Nanobody design against a Pontibacterium Ada domain protein

An isoleucine on a helix, ringed by nanobody side chains, lay at the centre of the modelled site on the target, the Ada DNA repair metal-binding domain-containing protein from Pontibacterium. Every structure and binding outcome here was computed, and nothing was measured.

Target sequence: MPSIQEMREAVKKRDASMDGLFFYGVVTTGIVCKPSCSSRSAKPENLRFFADMEAASIVGFRPCKRCQPA

Starting nanobody (VHH): QVQLQESGGGLVQAGGSLRLSCAKSGRTSGISNVGWFRQAPGKEREFVAAISWSTGKTNYADSVKGRFTILRDKGMNTAYLQMNSLEPEDTAVYYCAAVFEIEPGFYLPDFWGQGTQVTVSS

Co-folded model of the target and the binder:
């Protein structure tokens, strides 16, 4: 599991090598994405990190239709 | 270590009701949310419902909205899934799952119970 700092950096860079290692949610939209998602950037404080998609679902996030992280 | 134990499954006629329980034990501090998933034979596991442990905020899959209600009792360390107006399509093994927030904004892999069978007959 990457550190929070590593996950933030991967999201900022849209780093596809991290896809499948973690998922991130954006609290303002309620959407969970994979690290390489092309959606617009969110502020770091609005990011939440999940080890898998089931955790994201339980916390209340829905999968992004653009990157289809599931 | 967290342990989750489901109970309350069984056989029920269409239109009937069941209430599932998920008792949490062990090291339960830090659990942020508890939810239910289900898996029917030959199908992928699907999300059913979840509740925030601290706030009580709920979320439901579209297929169960209006029929199922998730509840929690903090004193009993237990979540409940009240299932009304059951249909044969609700037949599945129902799993309770819990998520830890180890740090603000960082969620570990979920913990799962063993599952309880719900069978809805015509």
């Amino acid at each position: 599991m990457p550190s929070i700092q590593e996950m933030r950096e991967a999201v900022k860079k849209r780093d596809a090598s991290m896809d499948g290692l973690f998922f991130y949610g954006v609290v303002t939209t309620g959407i969970v994405c994979k690290p390489s998602c092309s959606s617009r950037s969110a502020k770091p404080e609005n990011l939440r990190f999940f080890a898998d998609m089931e955790a994201a679902s339980i916390v209340g996030f829905r999968p992004c239709k653009r990157c289809q992280p599931a | 270590q967290v342990q989750l134990q489901e109970s309350g499954g069984g056989l029920v006629q269409a239109g009937g009701s069941l209430r599932l329980s998920c008792a949490k034990s062990g090291r339960t501090s830090g659990i942020s949310n508890v939810g239910w998933f289900r898996q029917a034979p030959g199908k992928e596991r699907e999300f059913v419902a979840a509740i925030s442990w601290s706030t009580g905020k709920t979320n439901y899959a579209d297929s169960v909205k209006g029929r199922f209600t998730i509840l929690r009792d903090k004193g009993m360390n237990t979540a409940y899934l009240q299932m009304n107006s059951l249909e044969p399509e609700d037949t599945a093994v129902y799993y309770c799952a819990a998520v830890f927030e180890i740090e603000p904004g960082f969620y570990l892999p979920d913990f799962w119970g063993q599952g309880t069978q719900v069978t809805v007959s015509s």

Residues are numbered sequentially along each chain, not by an antibody scheme. The isoleucine, target Ile58, was surrounded by binder Asn33 (CDR1), Phe37 (framework), Ala50 (CDR2) and Val99 (CDR3). Further along CDR3, the binder's backbone hydrogen-bonded to the target strand running from Arg48 to Phe50. Each mutant was made from the running best and compared with it, and all swaps were in the binder.

Mutant 1. Asp110Val removed a CDR3 carboxylate that sat near the like charge of target Asp52. The mutant ranked far lower than the starting design. No reliable pose emerged, so relieving the apparent repulsion was evidently not enough.

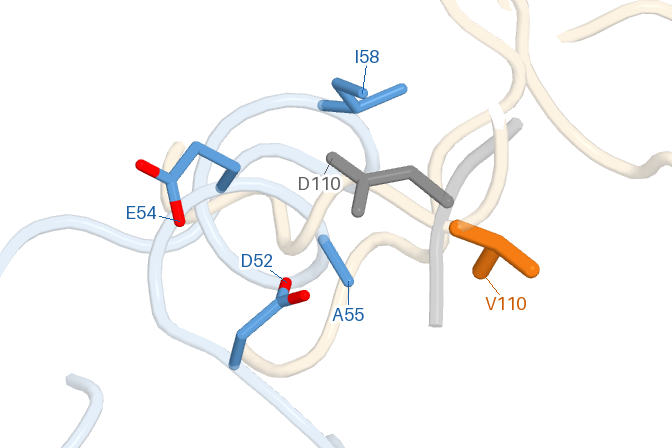
Asp110Val with target Asp52, Glu54, Ala55 and Ile58, showing the old side chain in gray, the new one in orange and the target residues in blue. Each close-up shows one of several predicted models, with close polar atoms joined by dashes; some don't hold up in repeat predictions, and the text doesn't count them.

Mutant 2. Gly35His, Val99His and Asp110His replaced a CDR1 glycine that grazed target Ile58, a valine resting on target Ala55 and Ile58, and the aspartate near target Asp52. Together they were predicted to destabilize the complex greatly. The binder could not be placed with confidence. Three imidazole rings may have crowded the helix, but no single swap could be blamed.

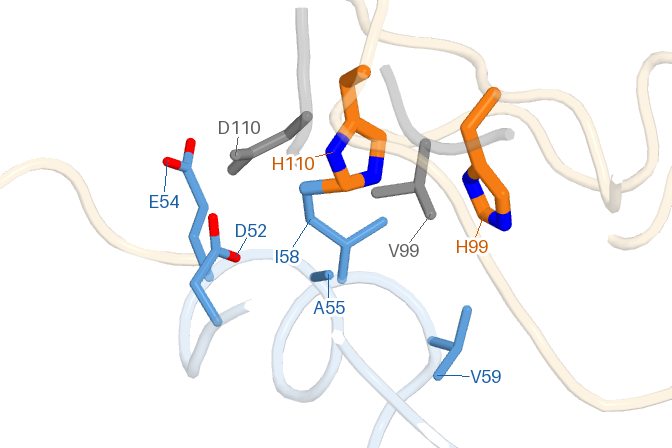
Asp110His and Val99His with target Asp52, Glu54, Ala55, Ile58 and Val59.

Mutant 3. Phe106Val shrank a CDR3 side chain that lay against target Met1 and Met7. By the score, it was far inferior. Its placement was uncertain; in this version of the loop, the ring's contact with the methionines may have been a needed support.

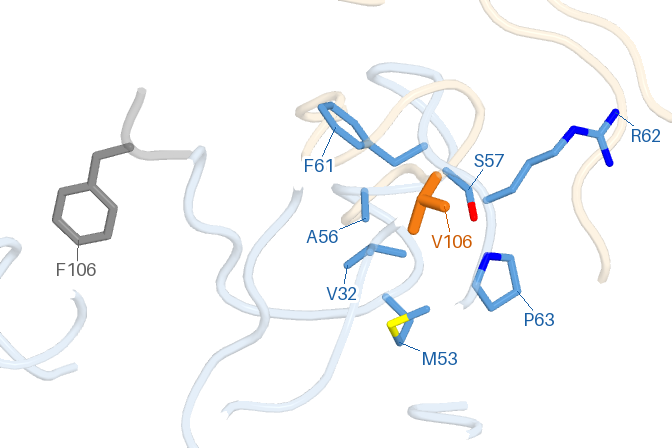
Phe106Val with target residues including Val32, Met53, Phe61 and Pro63.

Mutant 4. Tyr107Ser changed a CDR3 residue that touched target Arg48, Phe50 and Val59 and made backbone hydrogen bonds to target Phe49 and Ala51. The swap was expected to hurt. Serine kept only the Phe49 bond and the Phe50 contact, while binder Leu108 took over from Pro109 against target Ala51. The tyrosine ring probably both covered the strand and steadied the backbone pairing.

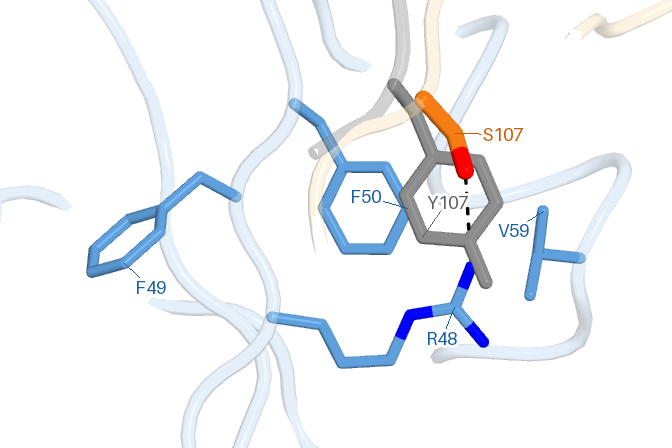
Tyr107Ser with target Arg48, Phe49, Phe50 and Val59.

Mutant 5. Asp110Ser put a small, neutral, polar residue in place of the acid near target Asp52. It ranked far lower. There was no trustworthy pose to explain why, though polarity alone apparently could not substitute for the aspartate.

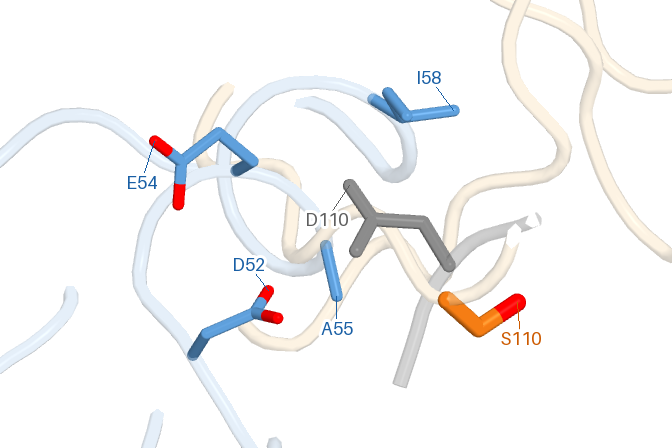
Asp110Ser with target Asp52, Glu54, Ala55 and Ile58.

Mutant 6. Asp110Arg reversed the charge next to target Asp52. The prediction was a strongly destabilized complex. A salt bridge was chemically plausible, but no convincing arrangement appeared, suggesting that this position involved more than charge matching.

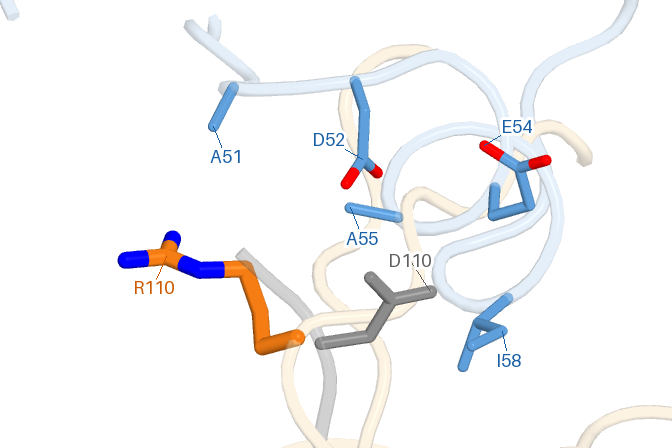
Asp110Arg with target Ala51, Asp52, Glu54, Ala55 and Ile58.

Mutant 7. Leu108Ala trimmed a CDR3 leucine that only brushed target Ala51 and Ala55. The mutant was superior by the score and became the running best. Alanine settled against target Ala51, and binder Asp110 now also lay near target Glu54. Shedding poorly used bulk probably let the loop sit closer.

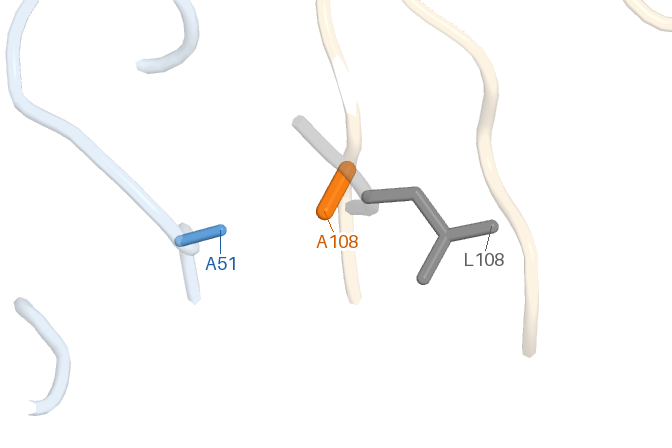
Leu108Ala with target Ala51.

Mutant 8. Asp110Val, now alongside Ala108, removed the acid near target Asp52 and Glu54. This was expected to hurt badly. The model gave no dependable contacts, leaving the cause unexplained.

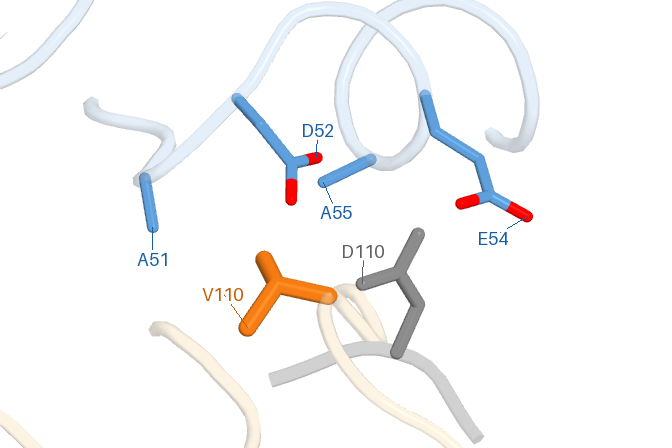
Asp110Val with target Ala51, Asp52, Glu54 and Ala55.

Mutant 9. Ala50Phe, Phe106Leu and Ala108Asn came together. Binder Ala50 had touched target Ile58, Ala108 had touched target Ala51, and Phe106 by now reached target Met1, Ile4, Met7, Phe49 and Phe50. The combination ranked far below the running best, with no well-defined pose. A ring crowding Ile58 or an amide against Ala51 could have contributed, but the effects were not separated.

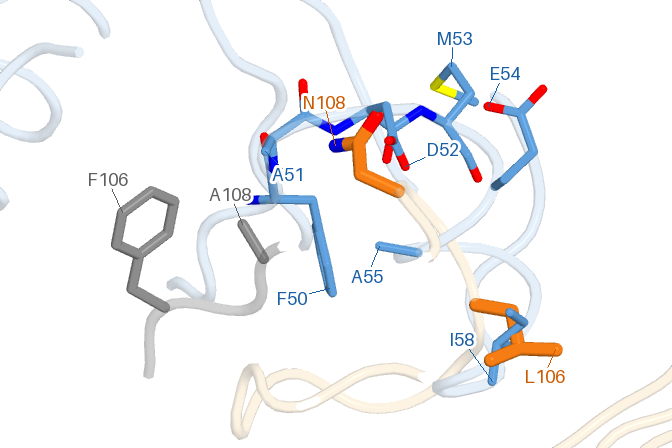
Phe106Leu and Ala108Asn with target Phe50 through Ala55 and Ile58.

Mutant 10. Gly105Val added a branched side chain where the CDR3 backbone hydrogen-bonded to that of target Phe49. It was predicted to destabilize the complex severely. The docking became uncertain, perhaps because the pairing needed the close approach or backbone angles that glycine allows.

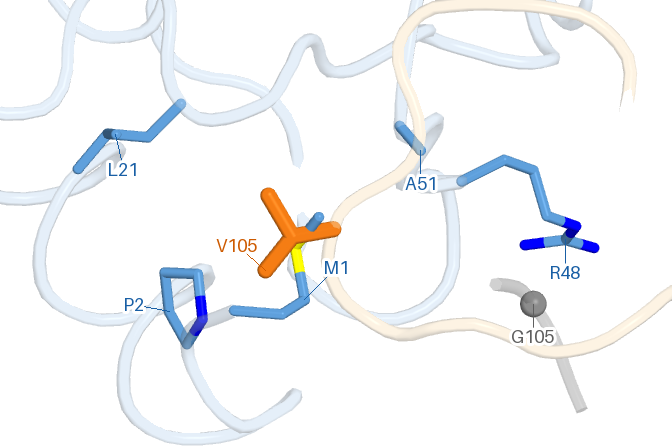
Gly105Val with target Met1, Pro2, Leu21, Arg48 and Ala51.

Mutant 11. Gly105Ser gave a small polar side chain to the same partner of target Phe49. The result was far inferior by the score and lacked a credible pose. Since even serine was not tolerated, the loop likely depended on glycine itself.

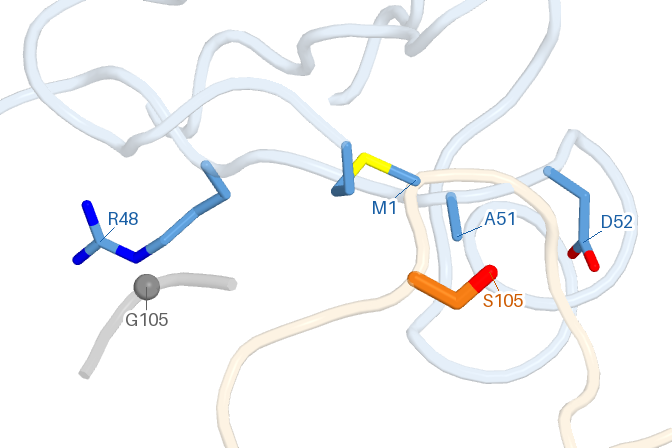
Gly105Ser with target Met1, Arg48, Ala51 and Asp52.

Mutant 12. Val99Ile, Glu103Ile and Phe106Ala altered three CDR3 contacts: the valine on target Ala55 and Ile58, the glutamate on target Ile4, and the ring on the nonpolar patch around target Met7. The mutant ranked much lower. It had no reliable interface, so lost packing could not be told apart from added crowding.

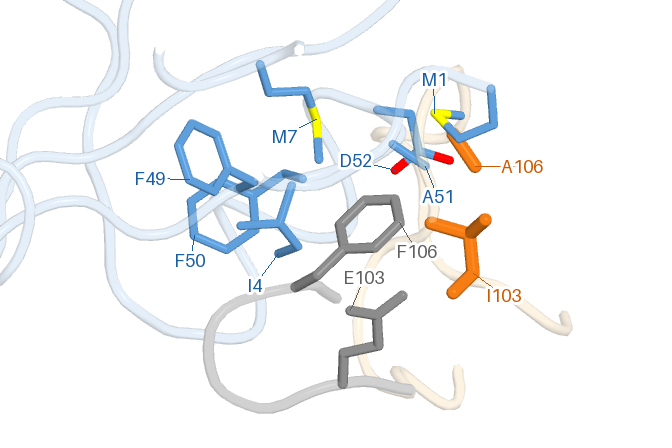
Phe106Ala and Glu103Ile with target residues including Met1, Ile4, Met7, Phe49 and Phe50.

Mutant 13. Gly35Arg introduced a long, charged side chain where CDR1 had made glancing contact with target Ile58. The swap was expected to hurt a great deal. No clear binding mode remained, plausibly because the nonpolar hollow around Ile58 had no room for arginine.

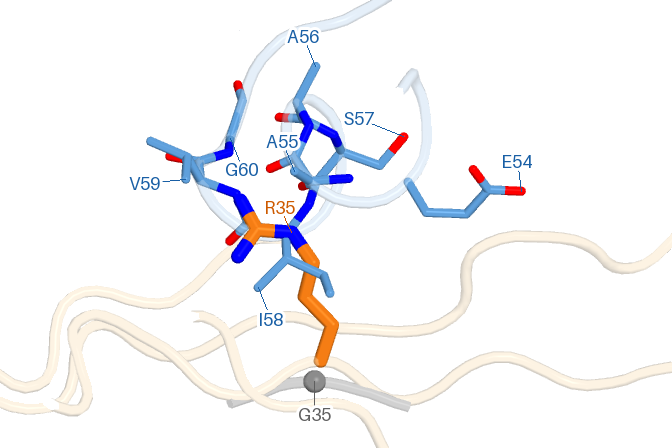
Gly35Arg with target Glu54 through Gly60.

Mutant 14. Asn59Gln, Gly105Tyr and Tyr107Arg replaced a CDR2 residue touching target Gly60 and both CDR3 residues bonded to the backbone of target Phe49. By the score this mutant was far inferior, and its position on the target was unresolved. Disrupted strand pairing would fit the single swaps at binder positions 105 and 107, although the share of each swap was unknown.

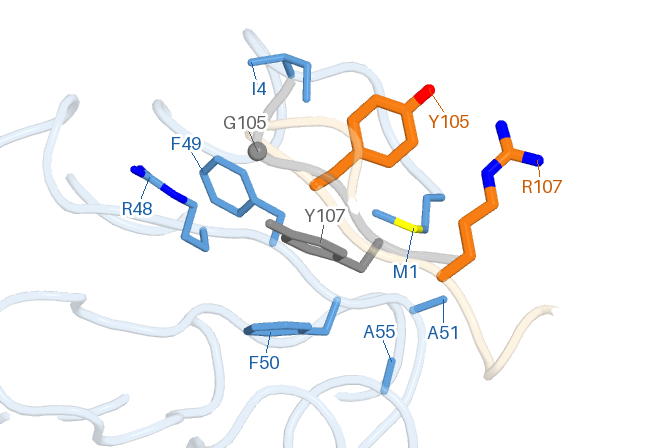
Tyr107Arg and Gly105Tyr with target residues including Arg48, Phe49, Phe50 and Ala51.

Mutant 15. Phe106Val, this time with Ala108 present, replaced the ring lying on target Met1, Ile4, Met7, Phe49 and Phe50. It was predicted to stabilize the complex greatly and was carried forward. Valine kept all those contacts except Phe50. Only Leu108Ala distinguished this design from mutant 3, so the alanine may have seated the loop where a compact side chain fitted better. The contacts alone did not explain the size of the gain.

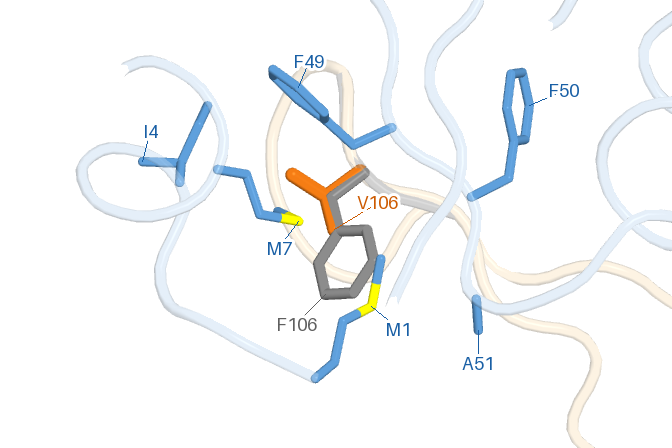
Phe106Val with target Met1, Ile4, Met7, Phe49, Phe50 and Ala51.

Mutant 16. Tyr107Asp exchanged the ring spanning target Arg48, Phe50 and Val59 for a short acid. It ranked far lower than the running best and yielded no secure pose. Any attraction to Arg48 probably could not repay the lost packing and the cost of a charge beside nonpolar residues.

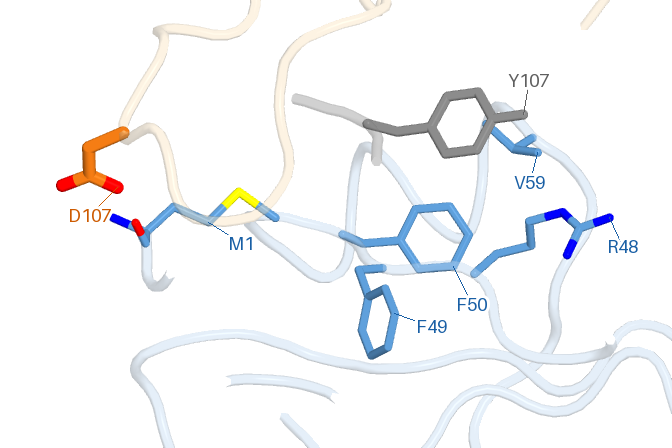
Tyr107Asp with target Met1, Arg48, Phe49, Phe50 and Val59.

Mutant 17. Lys57Ser in CDR2 was combined with Pro109Lys and Asp110Val in CDR3. The proline had lightly touched target Ala51 and Asp52, while binder Lys57 and, by this stage, Asp110 had no consistent target contact. The mutant ranked higher and became the running best. Lys109 lay against target Ala51 and Asp52, and Val110 made a backbone hydrogen bond to target Asp52 and nestled against Glu54, Ala55 and Ile58. Binder Ser57 found no regular partner. Elsewhere, binder Asn59 gained a hydrogen bond to the backbone of target Ile58, and binder Arg45 lost a salt bridge to target Glu54. Asp110Val alone had twice ranked far lower, so its fit probably depended on its neighbours, perhaps on a backbone freed of proline or on Val106. None of the three swaps was tested alone in this background.

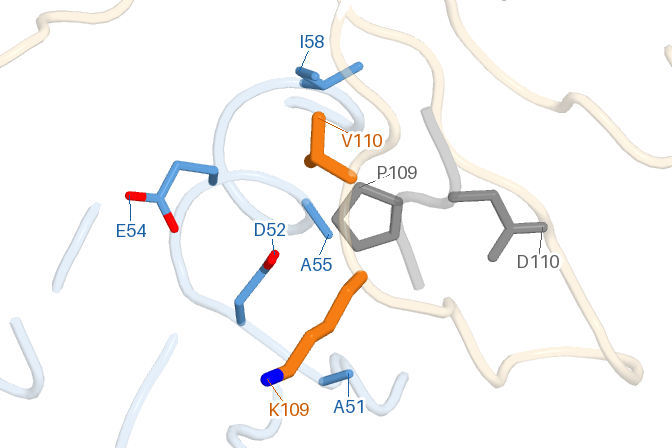
Asp110Val and Pro109Lys with target Ala51, Asp52, Glu54, Ala55 and Ile58.

The overall best was mutant 17, carrying Lys57Ser, Phe106Val, Leu108Ala, Pro109Lys and Asp110Val. It ranked far higher than the start, and its interface was predicted with confidence.

Final nanobody: QVQLQESGGGLVQAGGSLRLSCAKSGRTSGISNVGWFRQAPGKEREFVAAISWSTGSTNYADSVKGRFTILRDKGMNTAYLQMNSLEPEDTAVYYCAAVFEIEPGVYAKVFWGQGTQVTVSS

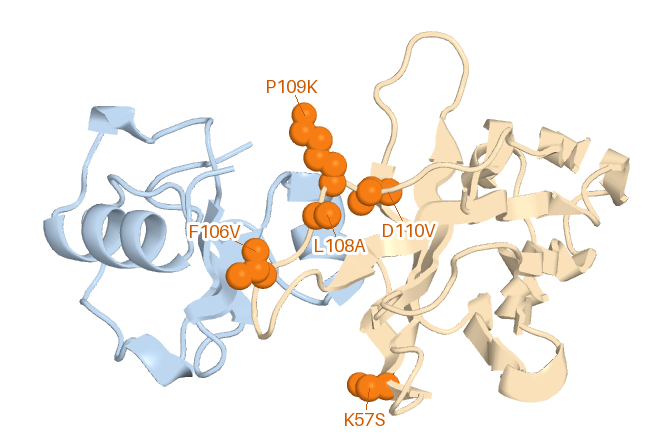
The whole final complex, with the target in pale blue, the binder in pale orange and the side chains that differ from the start as orange spheres.

The predictions favored a binder that cradled target Ile58 and paired with the target strand at Phe49. The cradle was mostly nonpolar, built from binder Phe37, Phe47, Ala50, Val99 and Val110, with the amides of Asn33 and Asn59 bonding to the isoleucine's backbone and Trp112 covering target Glu54. Along the strand, the preferred binder residues were glycine at 105, an aromatic tyrosine at 107 and a small alanine at 108. With that alanine present, a compact valine at 106 suited the patch of target Met1, Ile4 and Met7.

The predictions disfavored bulk at binder position 35, side chains at 105, short polar residues at 107, and lone swaps of Asp110 in the backgrounds tested, despite its acidic surroundings. Valine at 106 or 110 was favored only in the company of other CDR3 changes, so a swap rejected in one loop was worth retesting after its neighbours had changed.